Engineer: The target is mouse glycine-N-acyltransferase-like protein 3 (Glyatl3): MLVLKCSTKLFILENMLKSHFPESLKVYGAVMNINRGNPFQKEVVLDSWPNFKVIITRREREAETDNLDHYTNAYAVFYKDIRAYQQLLEEHDVINWDQVFQIQGLQSELYAASKAVAKARLLDLDINLASFKAVHFSPVSSVPDHSFLTGPTPRLTYLSVSDADLLNRTWSRGGNQQCLRYLANLIACFPSVCVRDEKGNPVSWGITDQFATMCHGYTLPDHRRKGYSRLVALTLARKLQSRGFPSQGNVLDDNLASINLLKSVQAEFLPCRFHRLILTPAAFSRQAHL

The starting design is an 80-residue minibinder: SEPIEVYVVNTRPDGTETETIYEVSPEMSVREVLEFIAEFLGLDPSKFRLTFDGEPLPLDQPLSDLGIEPGATLRIELKE

Co-folded model of the target and the binder:
Amino acid sequence: MLVLKCSTKLFILENMLKSHFPESLKVYGAVMNINRGNPFQKEVVLDSWPNFKVIITRREREAETDNLDHYTNAYAVFYKDIRAYQQLLEEHDVINWDQVFQIQGLQSELYAASKAVAKARLLDLDINLASFKAVHFSPVSSVPDHSFLTGPTPRLTYLSVSDADLLNRTWSRGGNQQCLRYLANLIACFPSVCVRDEKGNPVSWGITDQFATMCHGYTLPDHRRKGYSRLVALTLARKLQSRGFPSQGNVLDDNLASINLLKSVQAEFLPCRFHRLILTPAAFSRQAHL
Amino acid sequence: SEPIEVYVVNTRPDGTETETIYEVSPEMSVREVLEFIAEFLGLDPSKFRLTFDGEPLPLDQPLSDLGIEPGATLRIELKE
Repeated sequence: MLVLKCSTKLFILENMLKSHFPESLKVYGAVMNINRGNPFQKEVVLDSWPNFKVIITRREREAETDNLDHYTNAYAVFYKDIRAYQQLLEEHDVINWDQVFQIQGLQSELYAASKAVAKARLLDLDINLASFKAVHFSPVSSVPDHSFLTGPTPRLTYLSVSDADLLNRTWSRGGNQQCLRYLANLIACFPSVCVRDEKGNPVSWGITDQFATMCHGYTLPDHRRKGYSRLVALTLARKLQSRGFPSQGNVLDDNLASINLLKSVQAEFLPCRFHRLILTPAAFSRQAHL
Repeated sequence: SEPIEVYVVNTRPDGTETETIYEVSPEMSVREVLEFIAEFLGLDPSKFRLTFDGEPLPLDQPLSDLGIEPGATLRIELKE
């Protein structure tokens, strides 16, 4: 087990990860943010250097201050050898198992391997798997085309931290204090795009997470069918691409509106899926049932 | 002072125009406004200029010194 702290090696790693797209995209996004001010206080764990078989990004233990904040306390994983992934997690204290947290990656064995590790460590965990289509935006034209807009002239800006409450209320997996703080931190740290009405209220938006993933795209029901969601998606993708980020996204299979949006902007659906595990220690779950 | 709204027009190579509204501070320099708008449009600000009433705006002056009032229309154009 090696915690890679050298800035020169971290920049070399960032470039090495490009040769492993699409499977390395989550780790790549985290490493890019680590190399650009590290606003989410993350670190890189490897089995070896430079000939690694496993890379995991994690929060620094000092930054893990809320055992219920699985949104922020998320691990991104890339492996060349699934057995090396299992061995690293079994033999070393890479993961803080005494919290609610996430494991994320773009490789199909991630769920089964992580479950096997938990069993081998005799951990009593509930593991919730979600699987998503993975997407990458094709290069977006440097000359904007807004001909698809049919509504009022859009007022483009960034989200402010005070807008996090609206995002928290409109997201199906939000509505709690951990998510509110998480969204506020994302808005504070990473690129966003927002369309506002004449009163300054957000009506359509998208943000970027700690893995450089475009997320939380939403348009208020009364402001739909005006082209705002397409404007937001293209603008955010362009901003990320201009900064050298991969402009990646994830979408559930049953989210037909988002899938149709992605097709309309000619986003590329990748030949892999995104896997998100939410791991809950049984002590946290059993109290809720009593 | 209070932010103002400006309209920004971008003319595409085929001659069609797109219009967007931005909220800016009158104290922002033209350079700061150009960089802000270019970020949203994914443009390289070093290749573009802002014009008002057909005249290039001086980069190092604030909007308030240039007679740019709420609702003004600016154009973002390639430098010649």

Which part of the target are we looking at?

Analyst: The site combines loop residues between S142 and Y158 with helical residues between L231 and R243, a mix of nonpolar, polar and charged side chains. The starting binder has no reliable placement on the target. Every structure and outcome here is computed, with no measured affinity behind it.

Engineer: What does N10V/P13L/T20Y do to the binder?

Analyst: Predicted affinity falls. The substitutions add hydrophobic surface to strand 1, a loop and strand 2, but the mutant is no more clearly placed than the start, so contacts cannot explain the drop.

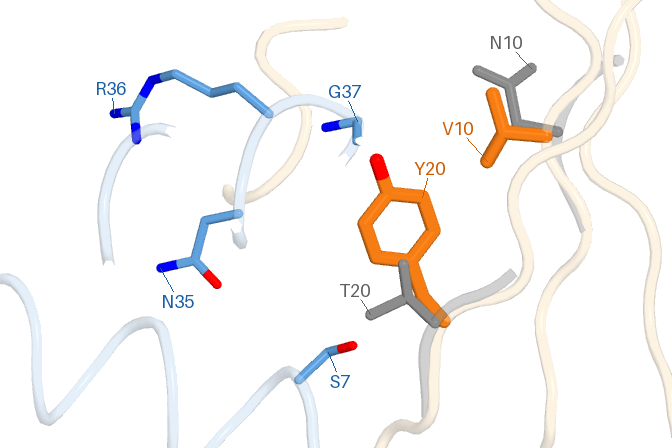
Binder T20Y and N10V, with old side chains gray, new ones orange, and target S7, N35, R36 and G37 blue. Here and below, any dashes link polar atoms that lie close in one sampled model; the text follows the consensus of the predictions, so the two can differ.

Engineer: How about E5N/Y22V?

Analyst: It also lowers predicted affinity. Strand 1 loses a negative charge and strand 2 an aromatic ring, with no dependable pose to show which matters.

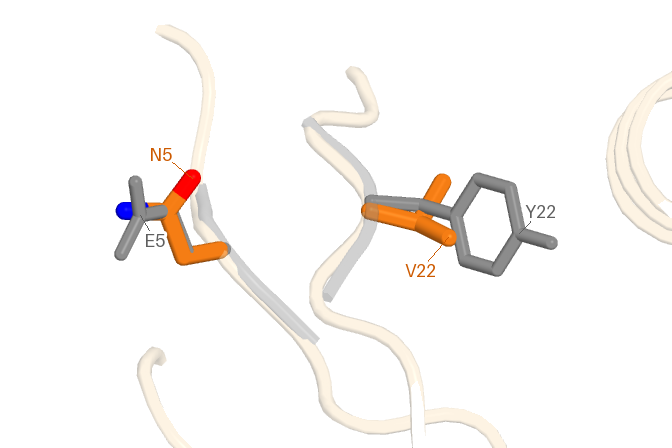
Binder E5N and Y22V, with no target residue near enough to draw.

Engineer: And N10I/I21Q/L41Q?

Analyst: Predicted affinity falls, and the start remains the baseline. Strand 1 gains a nonpolar side chain, while strand 2 and helix 1 each trade one for polar glutamine. The binding position stays uncertain.

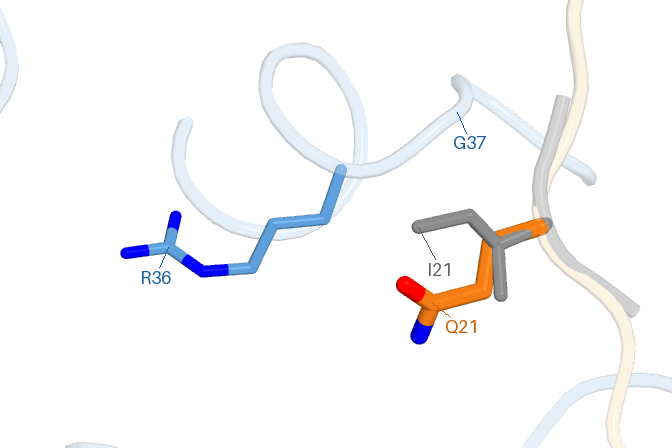
Binder I21Q with target R36 and G37.

Engineer: What happens with N10L/R12V/T16R?

Analyst: Predicted affinity rises sharply, and this mutant becomes the baseline. The binder now has a well-defined pose. On strand 1, its L10 rests on target P144 and its V12 on target D145, while its R16, on strand 2, hydrogen-bonds to target S147. Leucine suits proline's nonpolar ring, and arginine offers a long-reaching hydrogen-bond donor, but none of the three can be credited alone. Valine and isoleucine at binder position 10 came with different partners, so leucine is not shown to beat them.

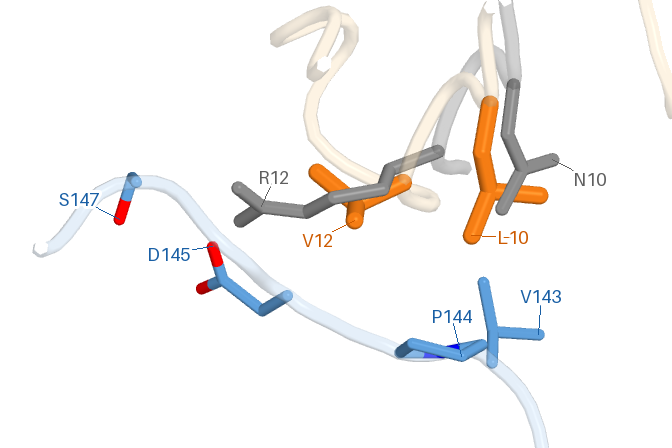
Binder R12V and N10L with target V143, P144, D145 and S147.

Engineer: From there, what does V12R/R16T/E39L give?

Analyst: A steep fall in predicted affinity. The pose becomes uncertain again. Two substitutions restore starting residues where the binder met target D145 and S147. The third removes binder E39 from helix 1, where it hydrogen-bonds to target Y158 and forms a salt bridge with target R243. A leucine side chain can do neither, though any of these changes could be responsible.

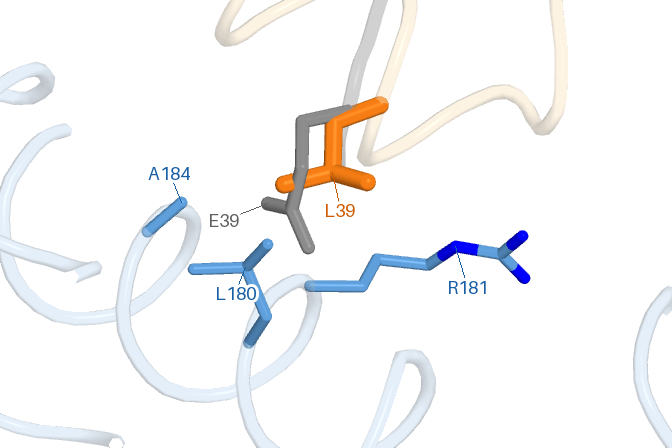
Binder E39L with target L180, R181 and A184.

Engineer: What about I21L alone?

Analyst: Predicted affinity falls a long way. In the baseline, binder I21 on strand 2 lies against target T153 and R155, and its backbone hydrogen-bonds to the backbones of target P154 and L156. With leucine, no trustworthy pose remains. The two residues are the same size, but isoleucine branches next to the backbone and favors an extended strand, which may be what holds this pairing in place.

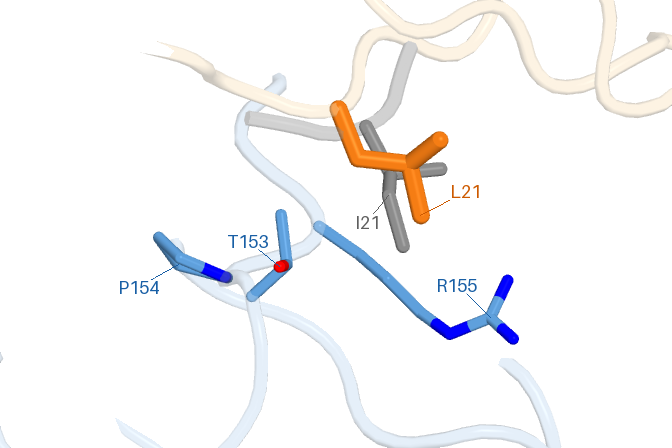
Binder I21L with target T153, P154 and R155.

Engineer: And its neighbor, T20N?

Analyst: Here predicted affinity falls. Both threonine and asparagine touch target L156. Elsewhere, binder V12 shifts from target D145 to V143, binder P13 also reaches that valine, and binder T18 picks up target D145. Binder E5 and Y22 lose their packing against target R155 and L156, respectively. Asparagine is more polar and less suited to a strand, so it may disturb how the binder sits.

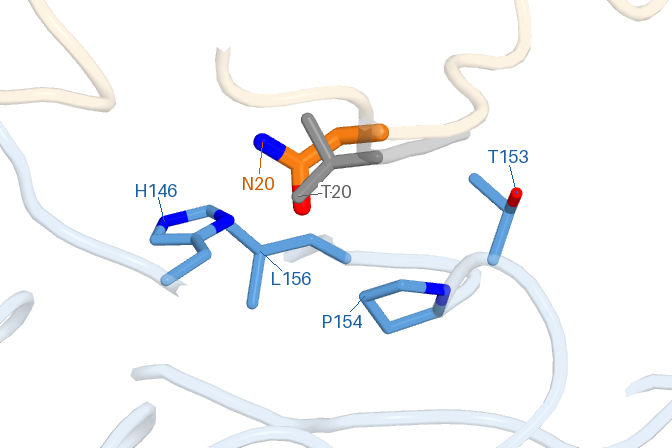
Binder T20N with target H146, T153, P154 and L156.

Engineer: How does V12R/R16T/G42R fare?

Analyst: Its predicted affinity falls sharply. The binder loses its defined placement, including the contacts with target D145 and S147. Binder G42, in a loop, only grazes target R238, K239 and S242, so arginine there could meet crowding and like charges. The two reversions might equally account for the loss.

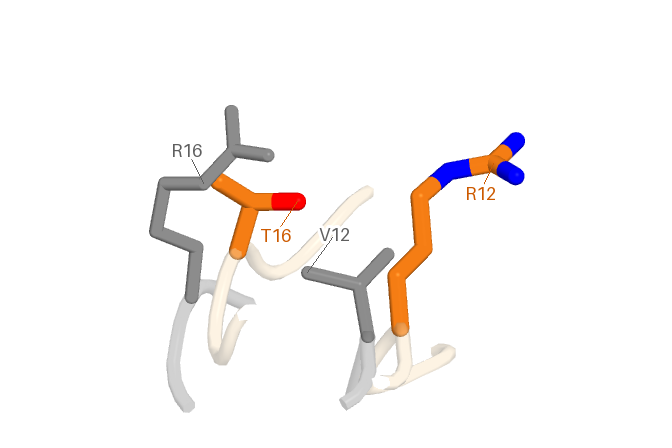
Binder V12R and R16T, with no target residue within drawing distance.

Engineer: And V12R/R16T/I21F?

Analyst: Again predicted affinity falls heavily, and the pose is unresolved. Alongside the same reversions, a bulky ring replaces the isoleucine that fits against target T153 and R155. That is consistent with a shape requirement at binder position 21, but does not test it separately.

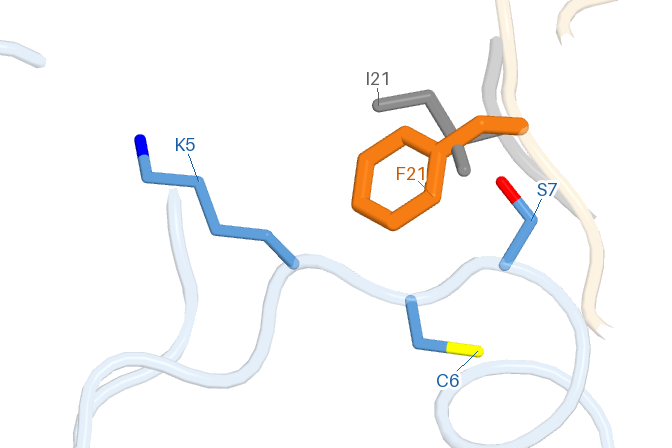
Binder I21F with target K5, C6 and S7.

Engineer: What comes of T20Y/L41F?

Analyst: Predicted affinity rises, and both substitutions join the baseline. Binder T20 leaned on target L156; Y20 lies against target H146 and hydrogen-bonds to it. On helix 1, binder L41 only brushed the target, whereas F41 presses against target P144, H146 and L156 and makes a backbone hydrogen bond to target R238. Binder E39 gains contact with target K239, while binder F40 and L43 lose target V193 and P144, respectively.

The rings plausibly fill space that the smaller residues left open, though their shares cannot be separated. T20Y also appeared in an earlier losing mutant, with other partners and no settled interface.

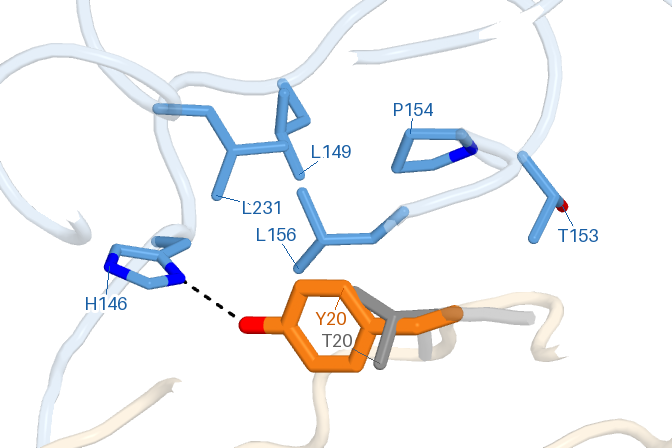
Binder T20Y with target H146, L149, T153, P154, L156 and L231.

Engineer: What does Y22F do?

Analyst: It brings a large rise in predicted affinity and is carried into the baseline. Either ring, on binder strand 2, sits against target L156. Binder F48 on strand 3 gains contact with target V143, and binder E39 stops packing against target K239. Those modest shifts hardly explain so large a gain. Perhaps removing the hydroxyl avoids burying a polar group in nonpolar surroundings.

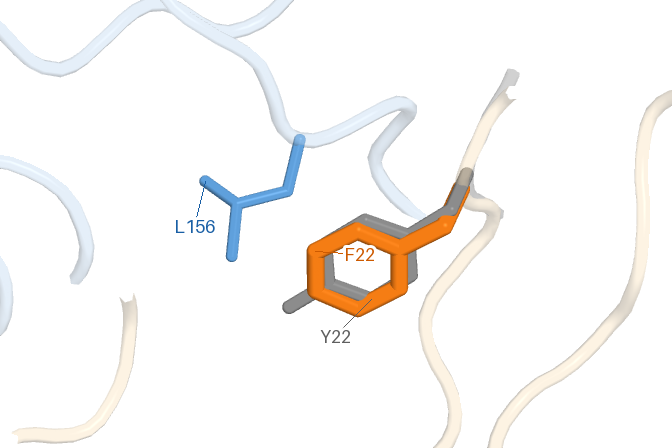
Binder Y22F with target L156.

Engineer: How about E5D/V12R?

Analyst: Predicted affinity holds about level, so the baseline stays. The shorter binder D5 keeps the salt bridge to target R155 but loses the packing. Binder R12 still touches target D145 and adds a salt bridge, while binder R16 loses its hydrogen bond to target S147. Some new packing appears at target V143 and K239, and the gains and losses may cancel. Since R12 is tolerated here, R16T becomes a likelier suspect in the earlier paired reversions, although the backgrounds differ and it is never isolated.

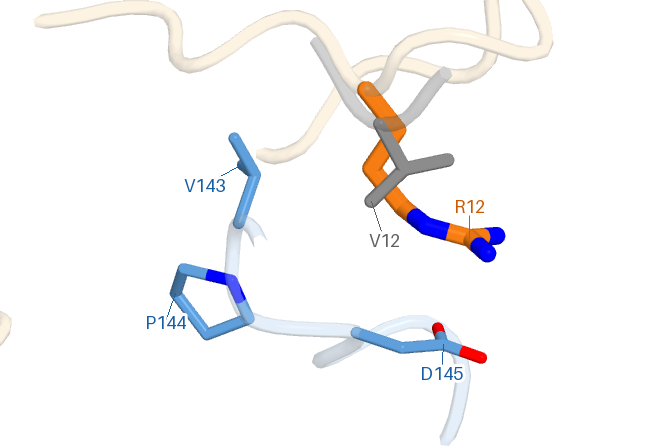
Binder V12R with target V143, P144 and D145.

Engineer: And Y7S?

Analyst: Predicted affinity is essentially unchanged, and the baseline keeps Y7. That strand 1 tyrosine touches target T153, whereas serine makes no lasting contact. Binder E19 also loses its hydrogen bond to target T153, while binder E39 gains packing against target K239. The lost contacts appear to be dispensable or offset.

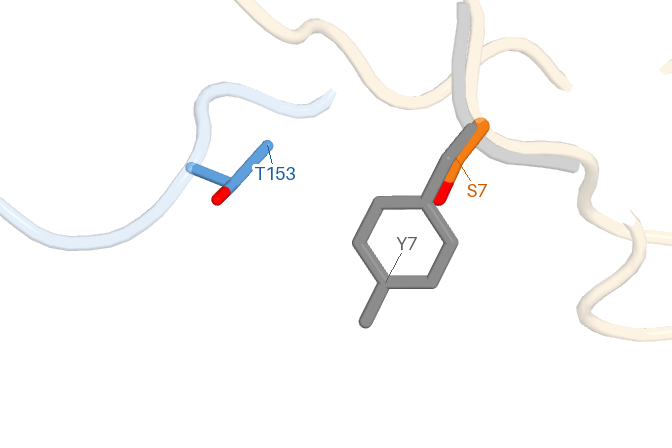
Binder Y7S with target T153.

Engineer: What happens with T18Q/F40I/F41V?

Analyst: Predicted affinity falls. Binder T18 on strand 2 touched only target H146; Q18 adds packing against target D145 and hydrogen bonds to target H146 and the backbone there and at S147. On helix 1, however, binder I40 keeps target L156, T157 and Y158 but loses T235. Binder V41 keeps target P144 and the backbone bond to R238 but loses H146 and L156. Binder Y20 also loses its hydrogen bond, and binder E5 and Y7 their packing. Shrinking the two rings probably costs more than the new polar contacts repay, though no substitution is isolated.

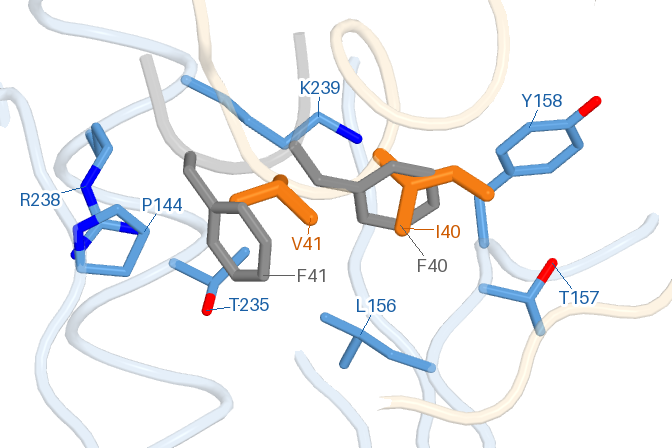
Binder F40I and F41V with target P144, L156, T157, Y158, T235, R238 and K239.

Engineer: Which design comes out best overall?

Analyst: The one carrying N10L/R12V/T16R/T20Y/Y22F/L41F, with predicted affinity far above the start and a confidently modelled interface: SEPIEVYVVLTVPDGRETEYIFEVSPEMSVREVLEFIAEFFGLDPSKFRLTFDGEPLPLDQPLSDLGIEPGATLRIELKE

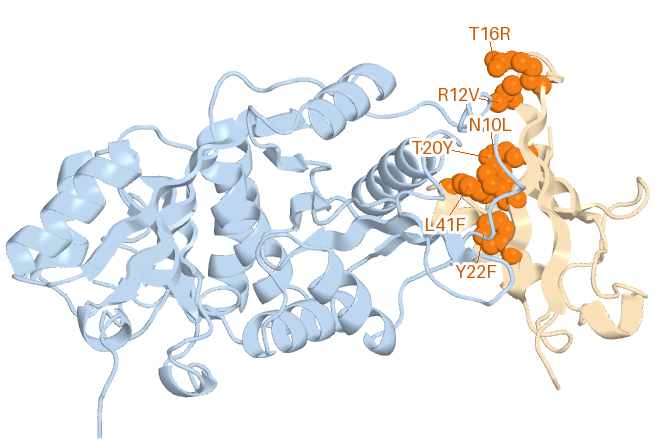
The whole final complex, with the target pale blue, the binder pale orange, and side chains that differ from the start as orange spheres.

Engineer: So what does this target want from a binder?

Analyst: The predictions favor a strand that pairs its backbone with target P154 and L156, surrounded by nonpolar and aromatic side chains. Single substitutions give the clearest evidence: isoleucine over leucine at binder position 21, and phenylalanine over tyrosine at 22. Grouped substitutions support binder Y20 and F41 around target H146 and L156, binder F40 between target L156 and T235, and binder L10 against target V143 and P144.

Around that core, the best model matches charges: binder R16 with target D145, binder E39 with target K239 and R243, and binder E5 with target R155. Binder positions 5, 7 and 12 appear more forgiving. The predictions disfavor reshaping binder I21 or putting asparagine at position 20 and, less certainly, shrinking the rings at 40 and 41 or giving up R16 or E39.